Target, the salmonid rapsyn myristoylation/linker region N-terminal domain-containing protein (possibly one domain of it): MGQDQTKQQVEKGLKLYQANQTDKALHVWTKVLEKTSDPGGKFRVLGCLITAHSEMGKYKEMLKVKQRERESPCQIH

Starting antibody Fv: VH: QVQLQQSGAELMKPGASVKISCKSTGYLFAYQPVEWIKQRPGHGLEWIGEIFPFGGYTNYNEKFKGKATFTADTSSNTAYMQLSSLTFEDSAVYYCARPGPLPSLDFPFYWGQGTSVTVSS VL: DIVMTQSPSSLSASLGGRVTITCKASQDISRFLGWYQHRPGKGPRLLIHYTSTLAPGIPSRFSGGGSGRDYSFNISNLEPEDIATYYCLQTSSGLTFGGGTKLEIK

The two are predicted to dock like this:
Amino acid sequence: MGQDQTKQQVEKGLKLYQANQTDKALHVWTKVLEKTSDPGGKFRVLGCLITAHSEMGKYKEMLKVKQRERESPCQIH
Amino acid sequence: QVQLQQSGAELMKPGASVKISCKSTGYLFAYQPVEWIKQRPGHGLEWIGEIFPFGGYTNYNEKFKGKATFTADTSSNTAYMQLSSLTFEDSAVYYCARPGPLPSLDFPFYWGQGTSVTVSS
Amino acid sequence: DIVMTQSPSSLSASLGGRVTITCKASQDISRFLGWYQHRPGKGPRLLIHYTSTLAPGIPSRFSGGGSGRDYSFNISNLEPEDIATYYCLQTSSGLTFGGGTKLEIK
């Protein structure tokens, strides 16, 4: 996978992510990471994957906190 | 919250070298690029290059090859730019910048406060 | 290297007015183009990324468009805080800023 195709596929993943199709975005970026021969593109798509997983983890932790507040007498002020 | 803190202003003589630091607070330091930008009075903004701290991959604007050298220390979340063989044309404000959250990953969004370098006799 | 040609180099406009700034790339940049504001005494600020998408917190009186090599940026309902220099940035291959447009409010 060359430089031009790598950039196009990274952009495809970004559009999917913006549209809340996160699993599809991760799939596209994972394929780019496996197939690209462009070193700059490899580091950029790794950044996409790690950032997306970090943002997903923050969202999941936020949901866990809200659930604990409903189910636990412990108060967080 | 990502914040970028640059080292202070530098007064230098021609022919010397200077090293500018850019410390970021953020868990993604290693996996996102640090961009370096020059603003010379009257000349607008000019991209110098970038470093990906994980793995140390660098990409330089051809104009700045031999002038600028990037390094990074992932243990301290700090990127560095060294400017060598300083001339009066190197007098500028130098910015570090990092991309924002997805989907704006390709565009510098978080900026340091700038480091003024003045080269005079 | 991709060259960005930004026009005009300076503008004067009235409060409440509308301005247009253009950038032309030396090759197709596939909408990998952003617009930045640089006010005196402040750092650069991303306004628009990927040609037409507003950055977080940027009001809709800022807008952008274009494709291929030709891109435009608009500010409507000009306010005094809009006094700044504006830059396009391509991110298709490396990063290249346009030459800048200095906006003055008369």
């Amino acid at each position: 996978m060359g430089q031009d195709q790598t950039k196009q596929q990274v952009e495809k993943g970004l559009k999917l992510y913006q549209a809340n199709q996160t699993d599809k975005a991760l799939h596209v970026w994972t394929k780019v990471l496996e197939k690209t021969s462009d070193p700059g593109g490899k580091f950029r798509v790794l950044g996409c994957l790690i950032t997306a997983h970090s943002e997903m983890g923050k969202y999941k932790e936020m949901l866990k906190v809200k659930q604990r507040e409903r189910e636990s007498p412990c108060q967080i002020h | 919250q990502v914040q970028l803190q640059q080292s202070g202003a530098e007064l230098m003589k021609p022919g010397a070298s200077v090293k500018i630091s850019c410390k970021s607070t953020g868990y993604l330091f290693a996996y996102q690029p640090v961009e370096w930008i020059k603003q010379r009075p009257g000349h607008g903004l000019e991209w110098i290059g970038e470093i990906f701290p994980f793995g140390g991959y660098t990409n330089y604007n051809e104009k700045f090859k031999g002038k600028a050298t990037f390094t990074a220390d992932t243990s301290s979340n700090t990127a560095y730019m060294q400017l060598s063989s300083l001339t009066f044309e190197d007098s500028a404000v130098y910015y570090c910048a990092r991309p924002g959250p997805l989907p704006s990953l390709d565009f510098p969004f978080y900026w340091g406060q700038g480091t003024s370098v003045t080269v005079s006799s | 290297d991709i060259v960005m040609t930004q026009s005009p180099s300076s503008l004067s406009a009235s409060l409440g007015g509308r301005v247009t700034i253009t950038c032309k790339a030396s090759q197709d940049i596939s909408r990998f183009l952003g617009w930045y504001q640089h006010r005196p005494g402040k750092g650069p600020r991303l306004l628009i990324h990927y040609t037409s998408t507003l950055a977080p917190g940027i009001p809709s009186r800022f807008s952008g468009g274009g494709s291929g090599r030709d891109y435009s940026f608009n500010i409507s309902n000009l306010e005094p805080e809009d006094i700044a220099t504006y830059y396009c940035l391509q991110t298709s291959s490396g990063l290249t800023f346009g030459g800048g447009t200095k906006l003055e409010i008369k």

The site lay on the target's helices. Initially, H:Glu50 and H:Asp106 formed salt bridges with Arg44, H:Phe52 and H:Tyr57 covered Phe43, and H:Leu102 sat among Tyr17, Trp29, Thr51 and Ala52. H: and L: mark the binder's heavy and light chains, each numbered sequentially; unprefixed residues are the target's. All structures and binding outcomes were computed, not measured.

## Mutant 1

With H:proline 103 changed to valine in CDR-H3, the binder roughly matched the starting design in predicted binding. Proline had rested on Gln18, whereas valine only grazed it and Leu14. The pose shifted, and new contacts may have offset lost ones. The change was not kept.

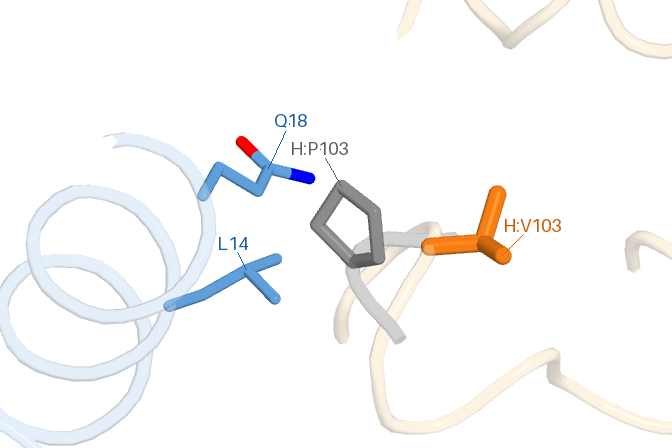
H:proline 103 to valine near Leu14 and Gln18, with the old side chain gray, the new orange and target residues blue. The close-ups each come from a single predicted structure, whose polar contacts are dashed; some don't hold up in repeat predictions, and the text doesn't count them.

## Mutant 2

Benchmarked against the starting design, H:aspartate 106 to tyrosine in CDR-H3 ranked far higher for predicted binding and became the current lead. The Arg44 salt bridge gave way to packing against Lys7, Val10, Glu11 and Arg44. The ring's broader reach may have helped here, as may a shift in pose that brought H:Phe29 onto Thr51.

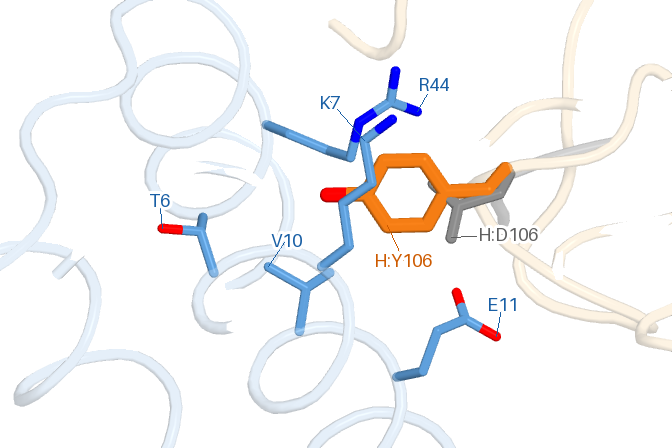
H:aspartate 106 to tyrosine near Lys7, Val10 and Arg44, with the old binder superposed on the new pose.

## Mutant 3

Changing H:phenylalanine 29 to valine, H:proline 33 to aspartate and H:tyrosine 106 to lysine sharply reduced predicted binding. In CDR-H1, phenylalanine had touched Leu14, Tyr17, Cys48 and Thr51, and proline had touched Arg44. Lysine might have been repelled by Lys7 and Arg44, but no reliable complex emerged and the changes could not be separated.

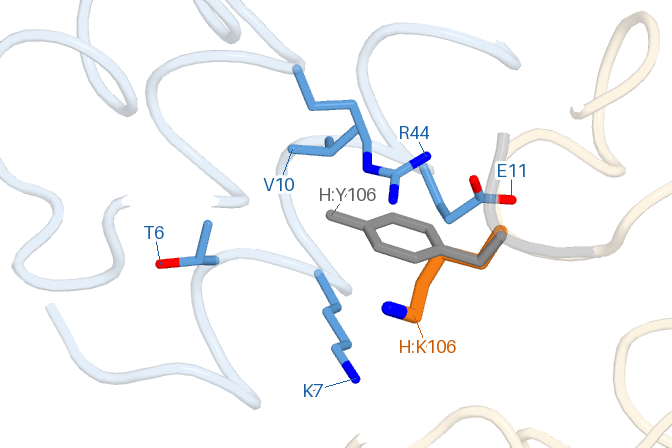
H:tyrosine 106 to lysine near Lys7 and Arg44, superposed on the earlier pose.

## Mutant 4

Applied together, H:glutamine 32 to leucine, H:glycine 100 to arginine and H:leucine 105 to isoleucine were predicted to benefit binding, and all entered the current lead. In CDR-H1, H:Leu32 traded a hydrogen bond to the Arg44 backbone for packing against Phe43 and Arg44. In CDR-H3, H:Ile105 kept a backbone bond to Arg44, lost one to Glu11 and leaned on Arg44 and Cys48 instead of Leu14. H:Arg100, like glycine, made no lasting contact.

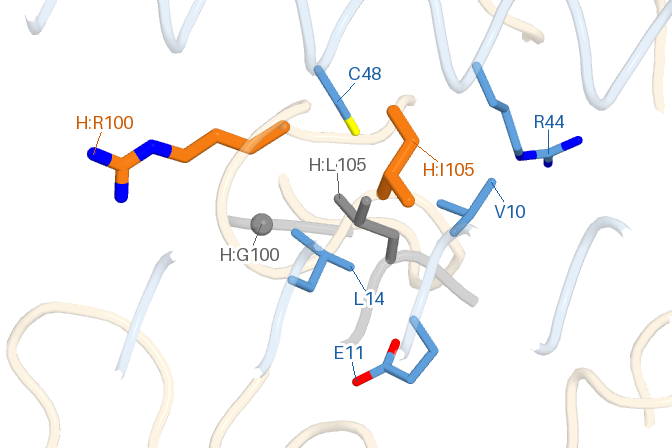
H:leucine 105 to isoleucine and H:glycine 100 to arginine, shown with Leu14, Arg44 and Cys48.

## Mutant 5

With H:phenylalanine 52 to valine, H:proline 101 to threonine and L:tyrosine 50 to arginine in place, predicted binding fell far below the current lead's. H:Val52 in CDR-H2 lost Gly40, and L:Arg50 in CDR-L2 lost Lys15. H:Thr101 gained a hydrogen bond to Thr51, perhaps too little to repay the loss of two aromatic rings and a loop-stiffening proline.

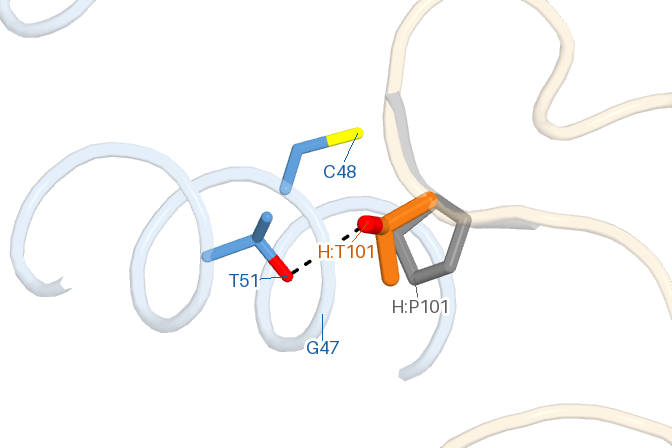
H:proline 101 to threonine near Gly47, Cys48 and Thr51.

## Mutant 6

Against the current lead, H:isoleucine 105 to glutamate ranked far lower for predicted binding. Its contacts with Arg44 and Cys48 persisted and so did not explain the drop. Burying a carboxylate without a salt bridge was one possible cost.

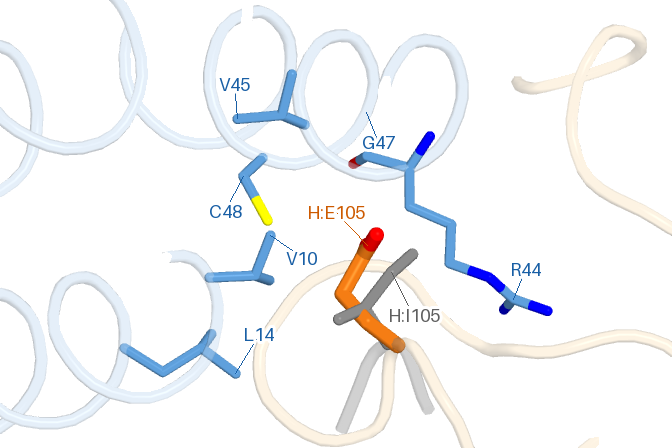
H:isoleucine 105 to glutamate near Leu14, Arg44 and Cys48.

## Mutant 7

The effect of L:threonine 91 to tryptophan in CDR-L3 was to reduce predicted binding. Packing against Lys7 replaced a backbone hydrogen bond to it. The pose shifted and H:Phe29 left Gly47 and Ile50, suggesting that the bulky ring was hard to accommodate.

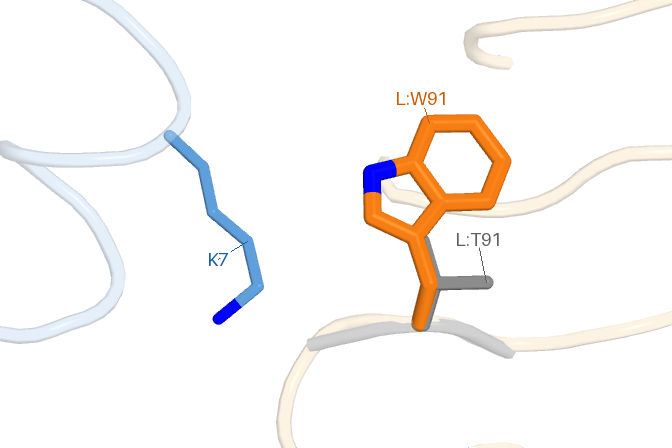
L:threonine 91 to tryptophan beside Lys7, with the old binder superposed on the new pose.

## Mutant 8

In CDR-H3, H:leucine 102 to glutamine was predicted to be highly detrimental to binding. Leucine had nestled among Tyr17, Trp29, Cys48, Thr51 and Ala52, while the mutant could not be placed reliably. A polar amide probably suited this largely nonpolar pocket poorly.

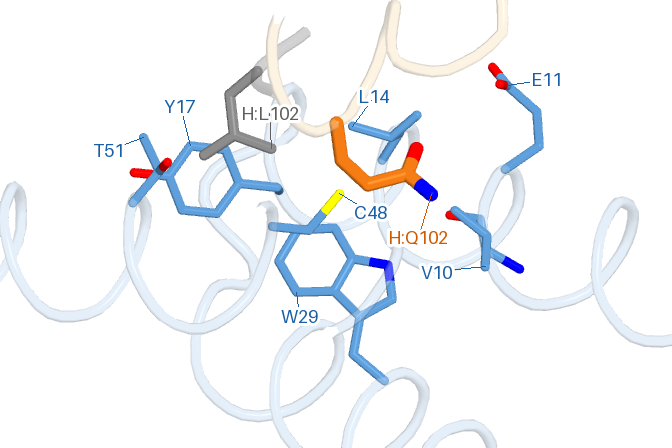
H:leucine 102 to glutamine near Tyr17, Trp29 and Cys48, superposed on the earlier pose.

## Mutant 9

With H:tyrosine 106 changed to proline, the binder greatly underperformed the current lead in modelled binding. Tyrosine had lain against Lys7, Val10 and Arg44, and the mutant's placement was uncertain. Proline offered neither an aromatic face nor a charge, and may have distorted the loop.

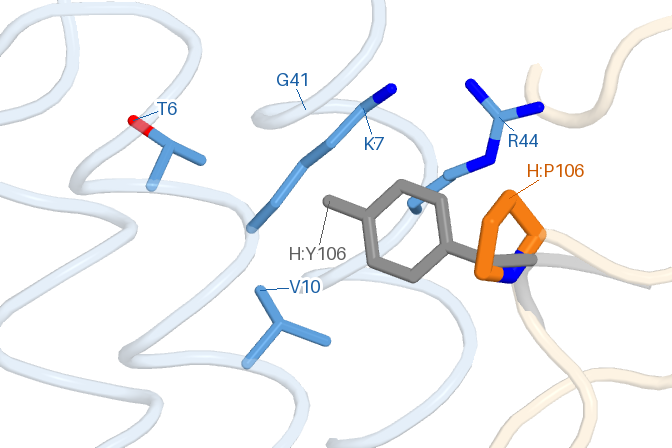
H:tyrosine 106 to proline near Lys7, Val10 and Arg44, superposed on the earlier pose.

## Mutant 10

Reverting H:tyrosine 106 to aspartate ranked about level with the current lead for predicted binding and was not kept. Aspartate now formed salt bridges with both Lys7 and Arg44, having originally reached only Arg44. That added pairing may explain why it could now stand in for the ring's packing.

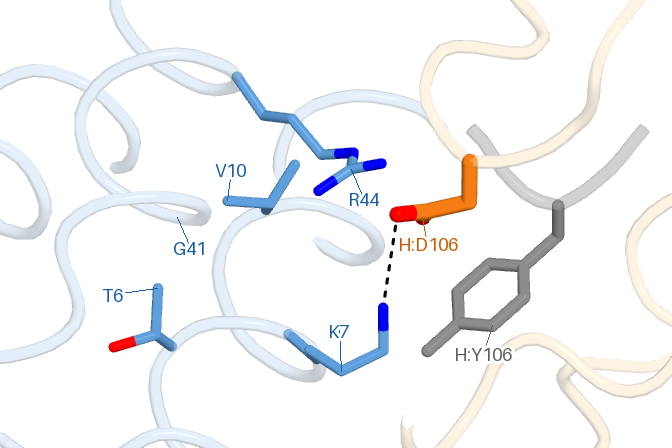
H:tyrosine 106 to aspartate near Lys7, Val10 and Arg44.

## Mutant 11

Returning H:isoleucine 105 to leucine weakened predicted binding. Leucine kept the Arg44 and Cys48 contacts and added Leu14, but H:Phe29 lost Gly47 and Ile50. Isoleucine's branching apparently fitted better, suggesting that it contributed to the gain in mutant 4.

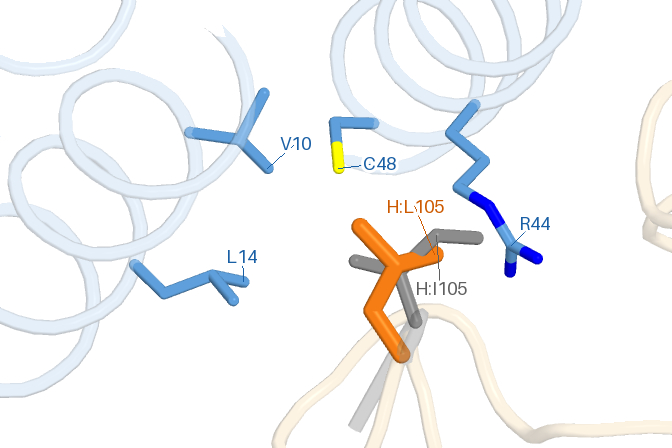
H:isoleucine 105 to leucine near Leu14, Arg44 and Cys48.

## Mutant 12

Applied to the current lead, H:isoleucine 105 to tyrosine was predicted to impair binding severely. No dependable pose was found. The ring may have been too large for the space isoleucine had filled beside Arg44 and Cys48.

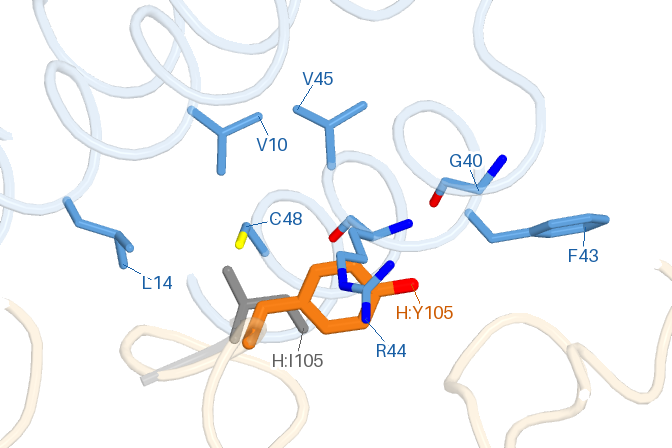
H:isoleucine 105 to tyrosine near Arg44 and Cys48, superposed on the earlier pose.

## Mutant 13

With H:proline 103 changed to threonine, the binder outperformed the current lead in predicted binding and replaced it. Packing against Gln18 became a backbone hydrogen bond, and H:Leu28 and H:Tyr31 gained contact with Ile50. Since valine had earlier been neutral, this bond may have mattered more than simply removing proline.

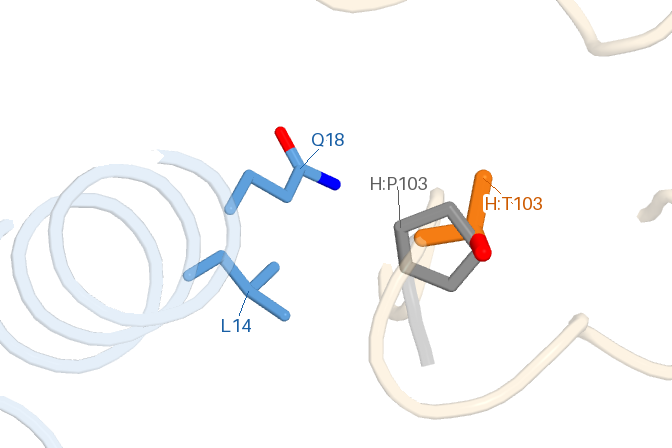
H:proline 103 to threonine near Leu14 and Gln18.

## Mutant 14

The combination of H:proline 33 to tryptophan, H:phenylalanine 54 to leucine and L:serine 92 to aspartate ranked far below the current lead for predicted binding. H:Trp33 pressed against Phe43 and Arg44, where proline had only brushed the latter, but H:Leu54 in CDR-H2 lost Phe43. L:Asp92 kept its backbone bond to Lys7 and added one to Gln3, yet lay near the like-charged Asp4. Repulsion, lost packing or added bulk could each have contributed.

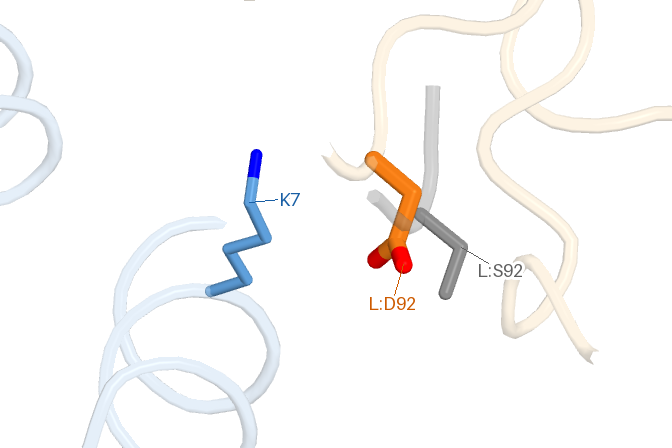
L:serine 92 to aspartate beside Lys7.

## Mutant 15

Changing H:phenylalanine 107 to tyrosine left predicted binding essentially as it was. Neither ring made persistent target contact from this CDR-H3 position, and phenylalanine was retained.

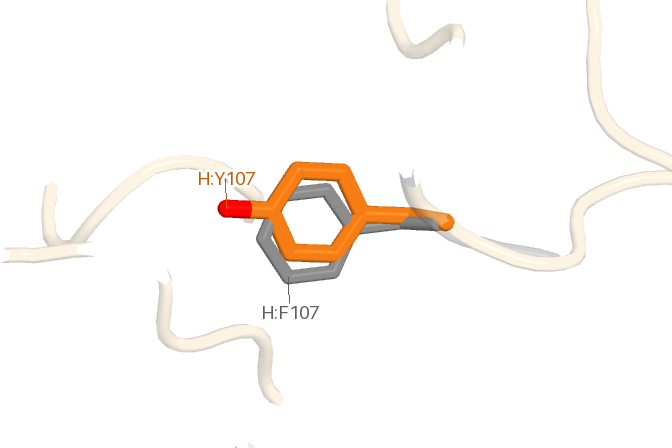
H:phenylalanine 107 to tyrosine, with no target residue close enough to draw.

## Mutant 16

Further along CDR-H3, H:phenylalanine 109 to tyrosine was predicted to be about neutral for binding and was not kept. Neither residue steadily engaged the target, so the added hydroxyl presumably found no partner there.

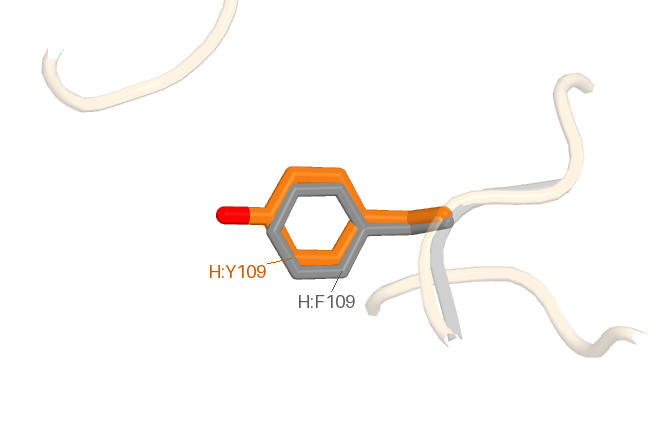
H:phenylalanine 109 to tyrosine, with no target residue in range.

## Mutant 17

With H:phenylalanine 54 to leucine, H:threonine 103 to glutamine and H:tyrosine 106 to aspartate in place, the binder trailed the current lead in predicted binding. H:Leu54 lost Phe43, H:Gln103 lost the backbone bond to Gln18, and H:Asp106 exchanged packing for salt bridges with Lys7 and Arg44. Aspartate alone had been neutral in mutant 10, making the other changes likelier causes.

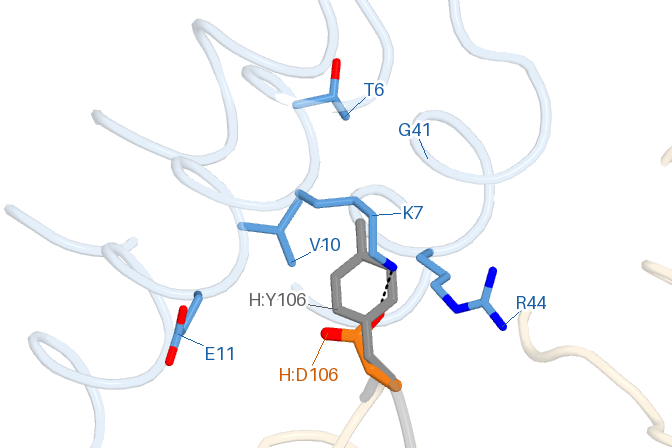
H:tyrosine 106 to aspartate near Lys7, Glu11 and Arg44.

## Final design and target preferences

Mutant 13 was the best design, with a confidently modelled interface and far better predicted binding than the start. It differed by H:Leu32, H:Arg100, H:Thr103, H:Ile105 and H:Tyr106.

Final sequence: VH: QVQLQQSGAELMKPGASVKISCKSTGYLFAYLPVEWIKQRPGHGLEWIGEIFPFGGYTNYNEKFKGKATFTADTSSNTAYMQLSSLTFEDSAVYYCARPRPLTSIYFPFYWGQGTSVTVSS VL: DIVMTQSPSSLSASLGGRVTITCKASQDISRFLGWYQHRPGKGPRLLIHYTSTLAPGIPSRFSGGGSGRDYSFNISNLEPEDIATYYCLQTSSGLTFGGGTKLEIK

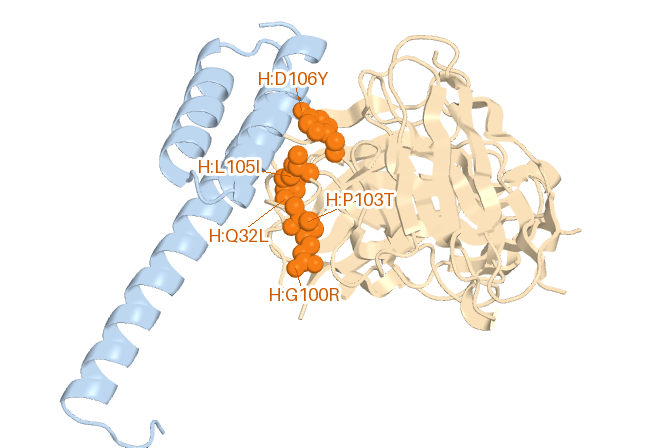
The final complex, with the target pale blue, the binder pale orange and side chains differing from the start as orange spheres.

The predictions favored an interface carried by CDR-H3: nonpolar H:Leu102 against Tyr17 and Trp29, H:Thr103 bonding through its backbone to Gln18, and compact, branched H:Ile105 beside Arg44 and Cys48. Position H:106 suited either a tyrosine spanning Lys7, Val10 and Arg44 or an aspartate pairing with both positive charges. Around this core, acidic H:Glu35 and H:Glu50 held Arg44, aromatic H:Phe52 and H:Phe54 covered Phe43, hydrophobic CDR-H1 residues lined Gly47 and Ile50, and the CDR-L3 backbone bonded to Lys7.

The predictions disfavored glutamine at H:102, glutamate or tyrosine (and, less strongly, leucine) at H:105, proline at H:106 and tryptophan at L:91. Removing interface aromatics at H:29, H:52, H:54 or L:50 and placing like charges together also accompanied weaker predicted binding, although these were tested only alongside other changes.